Target, Cupin type-2 domain-containing protein: MVKNLFSAIPAKLEQEAFNSLLEHNAVKIERIVSEGHTSPESGWYDQDLHEWVLIIQGEGHLEFEDGRIEKMKAGDHLNIPARVKHKVCWTDPNQKTIWLAVFYQD

Starting nanobody, numbered sequentially along the chain: EVQLQASGGGLVQPGGSLRLSCAASGIVVRFYYTSWYRQAPGKQREVVATITTGGSTIYQDSVEGRFTISRDMAKNTVYLQMNSLKPEDTAVYFCNAKSIYYNGPDYWGQGTQVTVSS

Structure prediction before any mutation:
Amino acid sequence: MVKNLFSAIPAKLEQEAFNSLLEHNAVKIERIVSEGHTSPESGWYDQDLHEWVLIIQGEGHLEFEDGRIEKMKAGDHLNIPARVKHKVCWTDPNQKTIWLAVFYQD
Amino acid sequence: EVQLQASGGGLVQPGGSLRLSCAASGIVVRFYYTSWYRQAPGKQREVVATITTGGSTIYQDSVEGRFTISRDMAKNTVYLQMNSLKPEDTAVYFCNAKSIYYNGPDYWGQGTQVTVSS
Repeated sequence: MVKNLFSAIPAKLEQEAFNSLLEHNAVKIERIVSEGHTSPESGWYDQDLHEWVLIIQGEGHLEFEDGRIEKMKAGDHLNIPARVKHKVCWTDPNQKTIWLAVFYQD
Repeated sequence: EVQLQASGGGLVQPGGSLRLSCAASGIVVRFYYTSWYRQAPGKQREVVATITTGGSTIYQDSVEGRFTISRDMAKNTVYLQMNSLKPEDTAVYFCNAKSIYYNGPDYWGQGTQVTVSS
């Protein structure tokens, strides 16, 4: 059945919305919707899965432990290898940012 | 729809063993932190064992050395092997799958009763 990434997005987002689109033994694909939400100031994601992330719409900034900031807008994608610490340091508060995340491992 | 189906509970004598199973559907356990919790009558639910997405394990002090959490990727199932059971282990046991994201989904199964008595 065909589904659409732009549908079923809550009008009000108190926090980021997460929806699993596909889960299979080798891969998980997830939609993430942000609207001004950021990671906790002291919190870093440090997962043991590789994460390929794409912005479908909007803009979001990823901060890495070495101080590097990757500013991403619609169409931009980035692969974050397992155990590379990162966090979301900014998302556009004036629109919904739709991320597509693909988790995989060796 | 996500379902976590816990089973394997029962009545067992002190010193005995049980293996609990948590069969998952709607998610793939590899991508979640999965845990067993327990709740004894009149007590708060407490975490017993966790296995991370990478396979690292963490145990409550009172069960370490006696309980083993594991998973079978082909069956999409998380296990709790409980050895050297004591009356204090009597509780309803629940399985849980938690997103790697701090704000992500948190899924719970129904409980399975474990009773340790002579």

All structures and binding effects described here were computed, and none has been tested by experiment.

## Mutant 1: Y101R

Y101R, in the binder's CDR3, gave a predicted gain over the starting design. The tyrosine had rested against target F18, E30, I32, Y45 and F103 and hydrogen bonded to E51. Arginine stayed against F18 and Y45 while forming salt bridges with E30 and E51. Its long chain and positive tip probably suited a site that mixes aromatic rings with acids. This mutant became the parent sequence, the best design so far and the basis for further mutations.

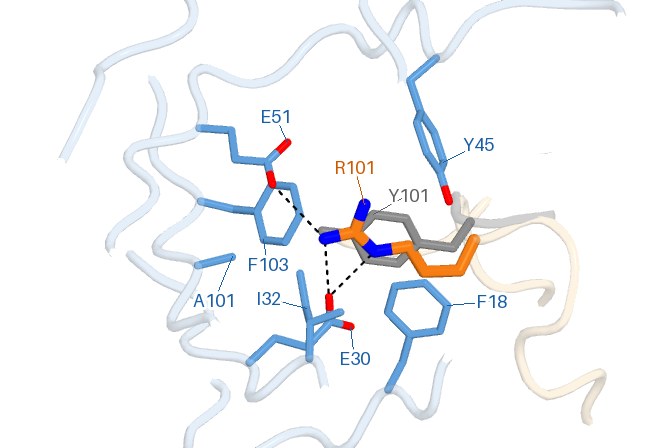
Y101R near target F18, E30, Y45 and E51, with the old side chain gray, the new one orange and target residues blue. These views use one predicted model apiece and draw its polar contacts as dashes; the description keeps to bonds found in a majority of the models.

## Mutant 2: Y32R/R101K

With Y32R/R101K, binding was far less likely, by the model. Binder Y32, in CDR1, had hydrogen bonded to target E23, and R101 had paired with target E30 and E51. Both replacements could in principle pair with acids, yet no reliable binding arrangement emerged. Neither mutation could be blamed individually.

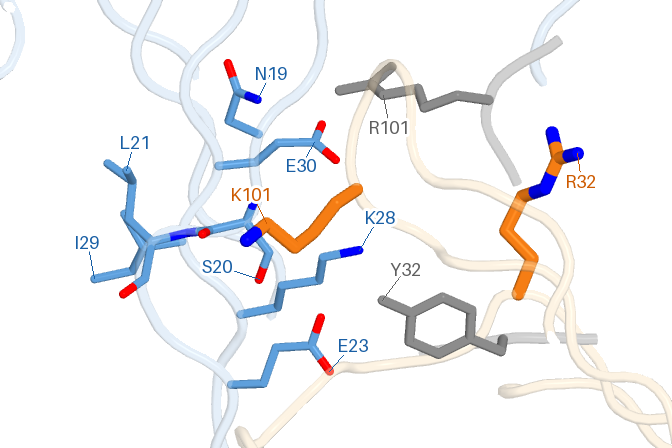
Y32R/R101K laid onto the parent's pose, near target E23, K28 and E30.

## Mutant 3: F31E

F31E caused a large predicted loss. The CDR1 phenylalanine had nestled among target N25, V27, K28, L49 and F103, and without it the model could not place the binder with confidence. A charged carboxylate was probably a poor substitute on this largely nonpolar patch.

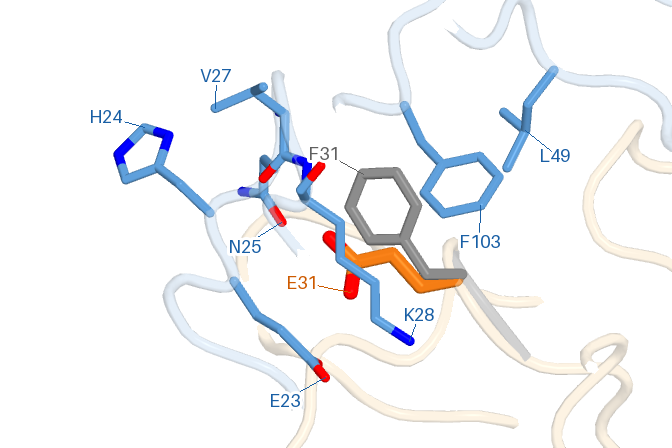
F31E laid onto the parent's pose, near target V27, K28, L49 and F103.

## Mutant 4: Y32F

Y32F was predicted to weaken binding. Removing the hydroxyl cost the hydrogen bond to target E23, which the remaining ring only grazed. Binder F31 also lost contact with target F103. The hydroxyl thus appeared to help seat CDR1.

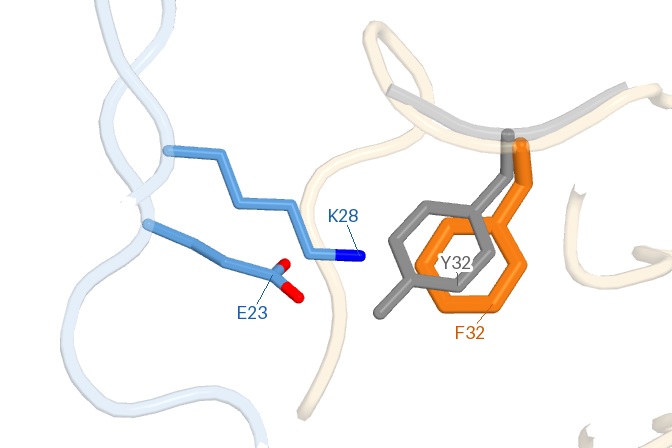
Y32F beside target E23 and K28.

## Mutant 5: R30F/R101H

R30F/R101H made binding less likely, by the model. In CDR1, phenylalanine gave up arginine's hydrogen bonds to target Q105 and the N25 backbone. Histidine at binder position 101 touched target F18 and hydrogen bonded to E30, but the salt bridges were gone. Either loss of polar contacts could have mattered.

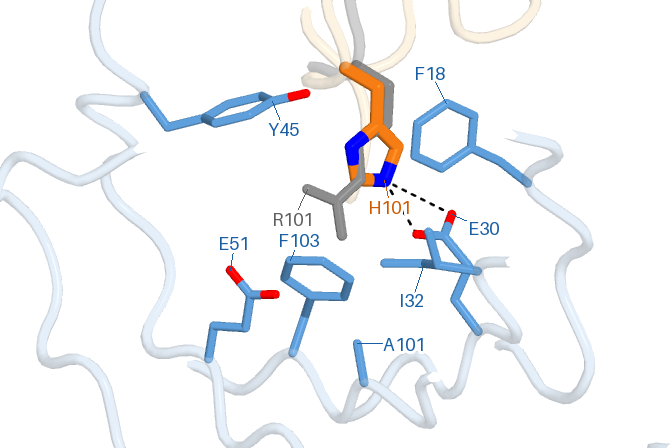
R101H near target F18, E30 and E51.

## Mutant 6: Y32E

Y32E was predicted to weaken binding sharply. The binder's tyrosine had both leaned on target E23 and hydrogen bonded to it, whereas the mutant had no dependable docked structure. Glutamate removed the ring and may also have been repelled by E23.

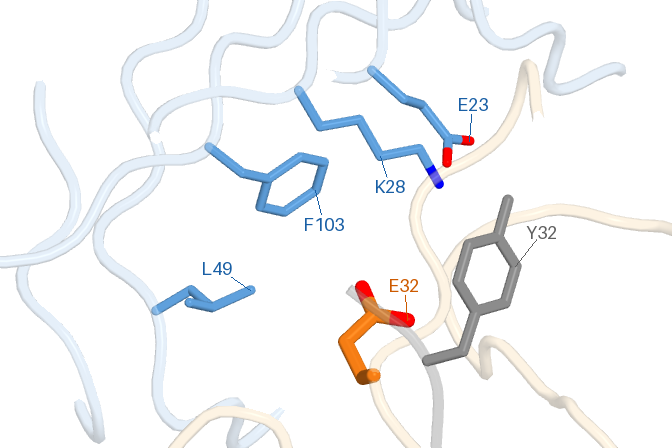
Y32E laid onto the parent's pose, near target E23 and K28.

## Mutant 7: G54D

G54D was predicted to strengthen binding. This CDR2 glycine had offered only a backbone hydrogen bond to target D48. Aspartate lay against D48 and formed a salt bridge with target R83. Meanwhile, binder R30 gained a salt bridge to D48, and binder Y32 regained a hydrogen bond to target K28. The new charge pairs plausibly outweighed the cost of bringing acids together. G54D joined Y101R in the parent sequence.

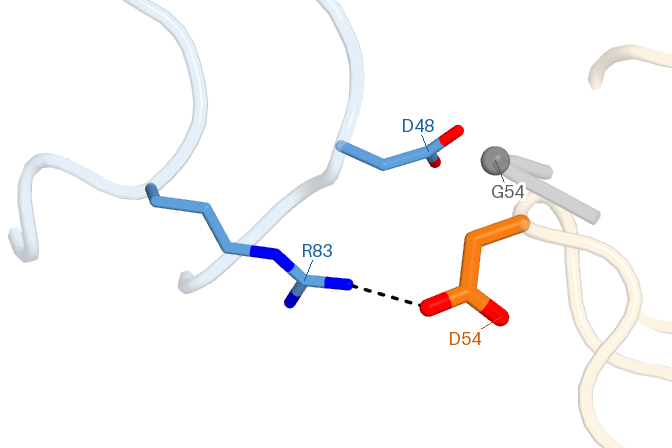
G54D beside target D48 and R83.

## Mutant 8: R30I/Y32D

A large predicted loss followed R30I/Y32D, and the binder's position became uncertain. Isoleucine could not reproduce R30's polar links to target D48 and Q105, while aspartate replaced Y32 with a short acid near target E23. Either change might have been enough.

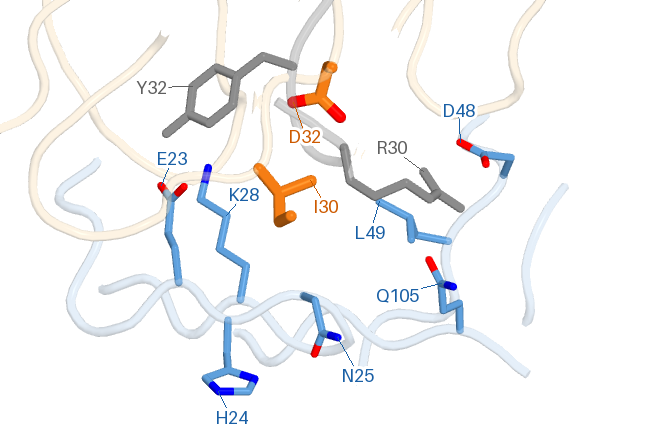
R30I/Y32D laid onto the parent's pose, near target E23, K28, D48 and Q105.

## Mutant 9: I100R

I100R left the binder less likely to bind, by the model. The CDR3 isoleucine had touched target Q47 and F103. Arginine kept only the F103 contact and found no salt bridge, while binder F31 lost its own contact with F103. A compact hydrophobic side chain seemed to fit better than an unpaired charge.

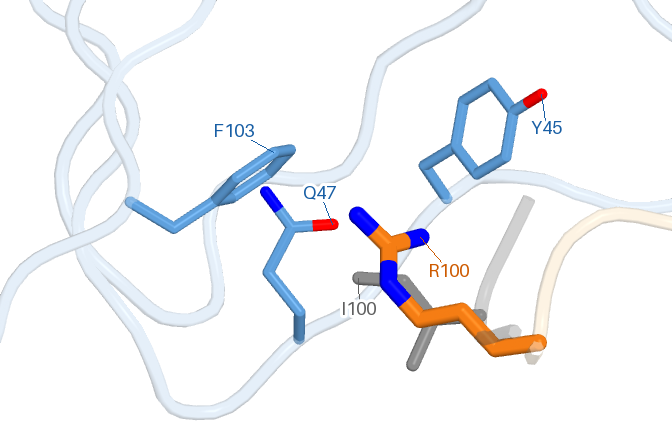
I100R near target Y45, Q47 and F103.

## Mutant 10: P105S

P105S brought a large predicted loss. The CDR3 proline had only brushed target F18, and serine made no lasting contact, too small a difference to explain the result. Proline restricts the backbone and may have held the loop in shape. Several CDR1 contacts also disappeared.

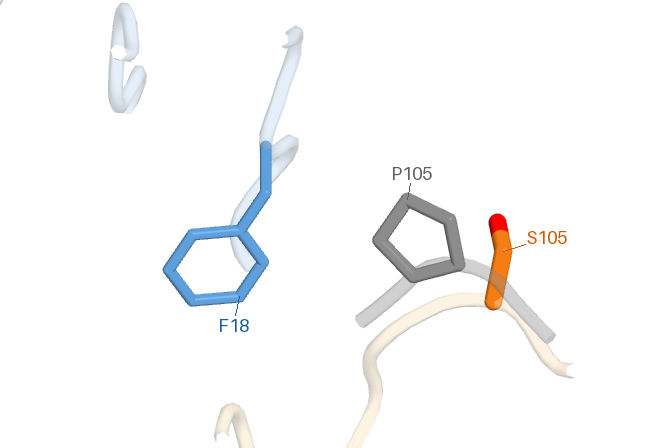
P105S beside target F18.

## Mutant 11: D54N

D54N was predicted to weaken binding greatly. Asparagine, similar in size to aspartate but neutral, still touched target D48 and lost the salt bridge to R83. This suggested that the value of binder D54 lay in its charge.

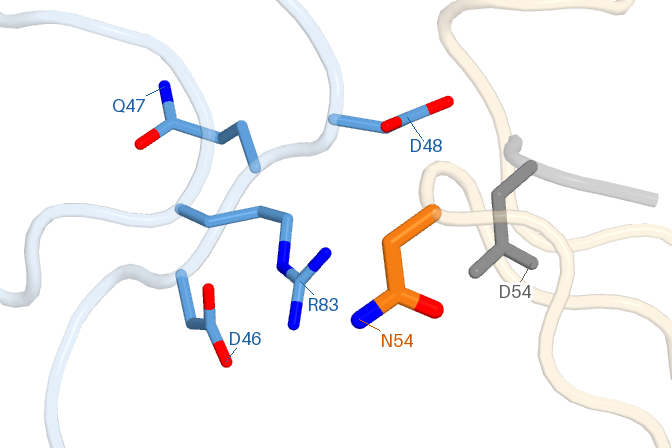
D54N near target D48 and R83.

## Mutant 12: R101I

R101I made binding much less likely, by the model, which found no convincing complex. Arginine had contacted target F18, Y45 and F103 and paired with E30 and E51. Isoleucine could offer nonpolar surface to the rings, but presumably left the acids without a partner.

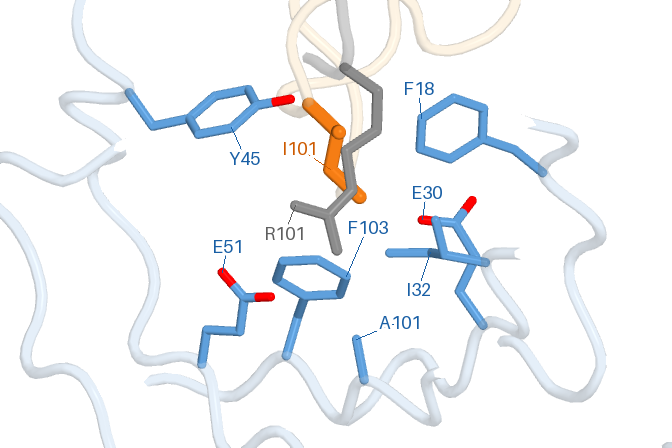
R101I laid onto the parent's pose, near target F18, E30, Y45 and E51.

## Mutant 13: R30W

R30W produced a predicted loss. Tryptophan lay against target N25 and hydrogen bonded to its backbone, abandoning arginine's contacts with D48, L49 and Q105. Binder D54 now sat close to the like charge of target D48, suggesting that R30 had helped these acids tolerate each other.

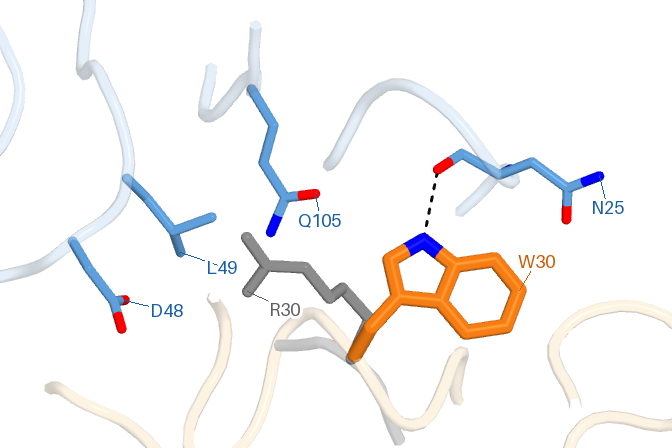
R30W near target N25, D48, L49 and Q105.

## Mutant 14: T53A

T53A was predicted to weaken binding substantially. The CDR2 threonine had hydrogen bonded to target D48. Alanine touched target L49 and bonded to D48 through its backbone, but binder R30 lost its salt bridge, and binder D54 came unfavorably close to D48. The threonine hydroxyl may have organized this charged cluster.

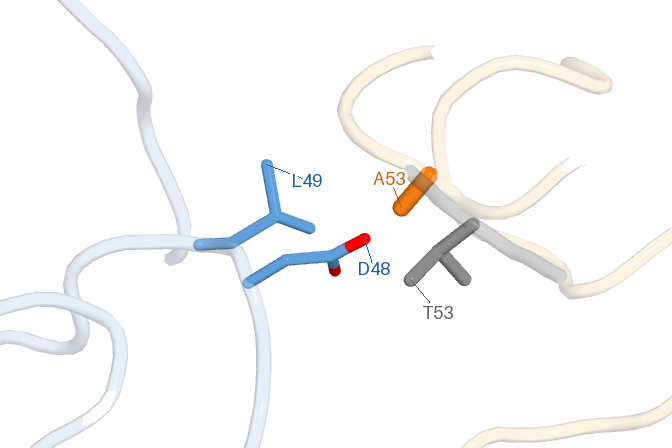
T53A beside target D48 and L49.

## Mutant 15: Y33D/N103G

Y33D/N103G yielded a predicted gain. Binder position 33, in CDR1, had no persistent target contact before or after. In CDR3, asparagine had touched and hydrogen bonded to target Q15, and glycine bonded to Q15 through its backbone. Neighboring binder Y102 gained contacts with target G43 and W44. Glycine's flexibility may have let the loop settle, but the mutations were never separated, so neither could take the credit. Both entered the parent sequence.

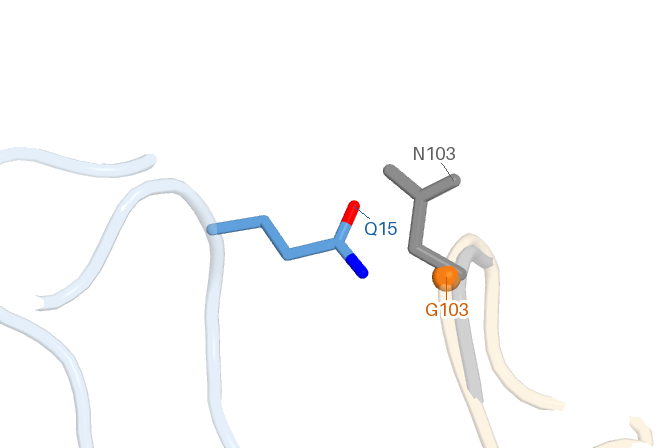
N103G beside target Q15.

## Mutant 16: D54G

Reverting with D54G caused a large predicted loss. Glycine scarcely reached target D48, and the salt bridge to target R83 vanished. As with D54N, the result pointed to a need for negative charge at this binder position.

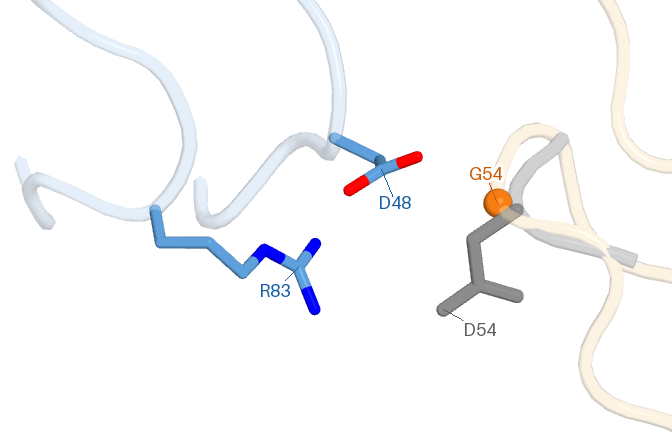
D54G beside target D48 and R83.

## Mutant 17: T53H/R101V

By the model, T53H/R101V was far less likely to bind. Histidine traded the hydrogen bond to target D48 for contact with Q47 and L49. Valine still touched target F18, Y45 and F103 but could not pair with E30 or E51, and binder Y102 lost its hold on target G43 and W44. Both mutations removed bonds to acids, and their shares of the loss were unresolved.

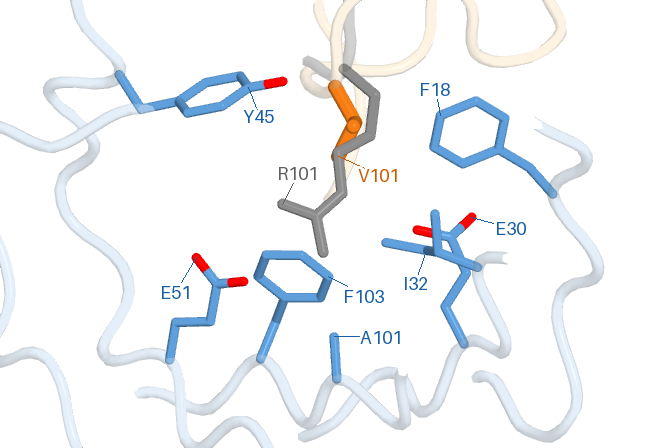
R101V near target F18, E30, Y45, E51 and F103.

## Mutant 18: Y32S

Y32S led to a large predicted loss, with no trustworthy placement of the binder. Serine retained a hydroxyl but was probably too short to reproduce tyrosine's hydrogen bonds to target E23 and K28. Together with Y32F, this suggested that both ring and hydroxyl mattered.

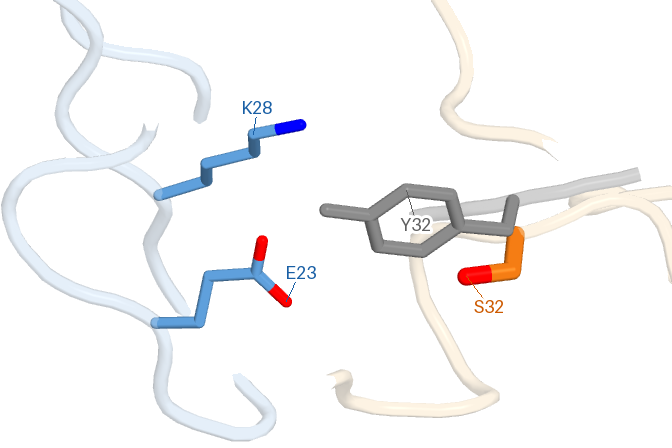
Y32S laid onto the parent's pose, beside target E23 and K28.

## Mutant 19: R30Q/G103Y

R30Q/G103Y was predicted to weaken binding severely. Glutamine hydrogen bonded to the target N25 backbone instead of engaging D48, L49 and Q105, again leaving binder D54 near the like charge of D48. Tyrosine touched target Q15 and P40 but lost glycine's backbone hydrogen bond to Q15. Either mutation could have contributed.

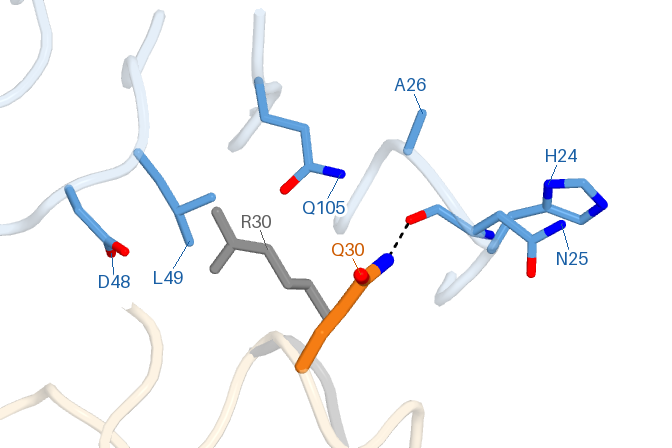
R30Q near target N25, D48, L49 and Q105.

## What this target wants from a binder

The best design was mutant 15, carrying Y33D/G54D/Y101R/N103G. It had a confidently modeled interface and a large predicted gain over the starting nanobody.

Final sequence: EVQLQASGGGLVQPGGSLRLSCAASGIVVRFYDTSWYRQAPGKQREVVATITTDGSTIYQDSVEGRFTISRDMAKNTVYLQMNSLKPEDTAVYFCNAKSIRYGGPDYWGQGTQVTVSS

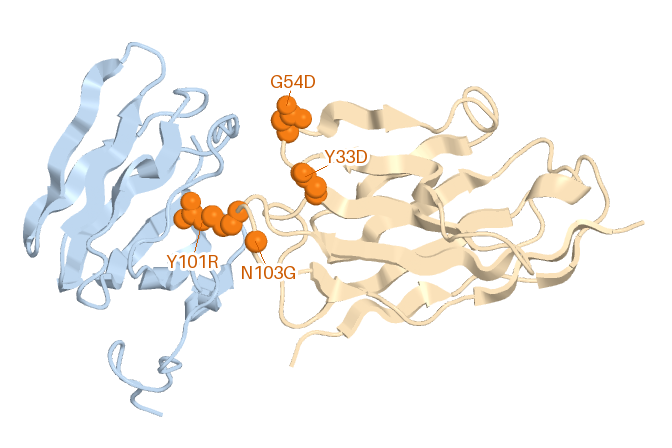
The final complex, with the target pale blue, the binder pale orange and side chains that differ from the start as orange spheres.

In CDR3, the predictions favored arginine at 101, long enough to lie along target F18, Y45 and F103 and charged to meet E30 and E51. They also favored hydrophobic I100 against target F103, and P105, possibly for loop shape. Binder Y102 covered target P40 and G43 through Y45 but was never varied, while D33 and G103 were supported only as a pair.

In CDR1, the model preferred F31 on the patch formed by target V27, L49 and F103, and Y32 reaching target E23 and K28. Binder I27 and V28 also met E23 but went untested. Around target D48, the predictions favored a polar network: positive R30 and hydroxyl-bearing T53 from the binder engaging D48, with negative D54 paired to target R83.

The predictions argued against acids at binder positions 31 and 32, losing the ring or hydroxyl at 32, arginine at 100, and removing the charge at 30, 54 or 101. Added charge was favored where it found an opposite partner, and even conservative swaps were costly in the model when they broke those polar links.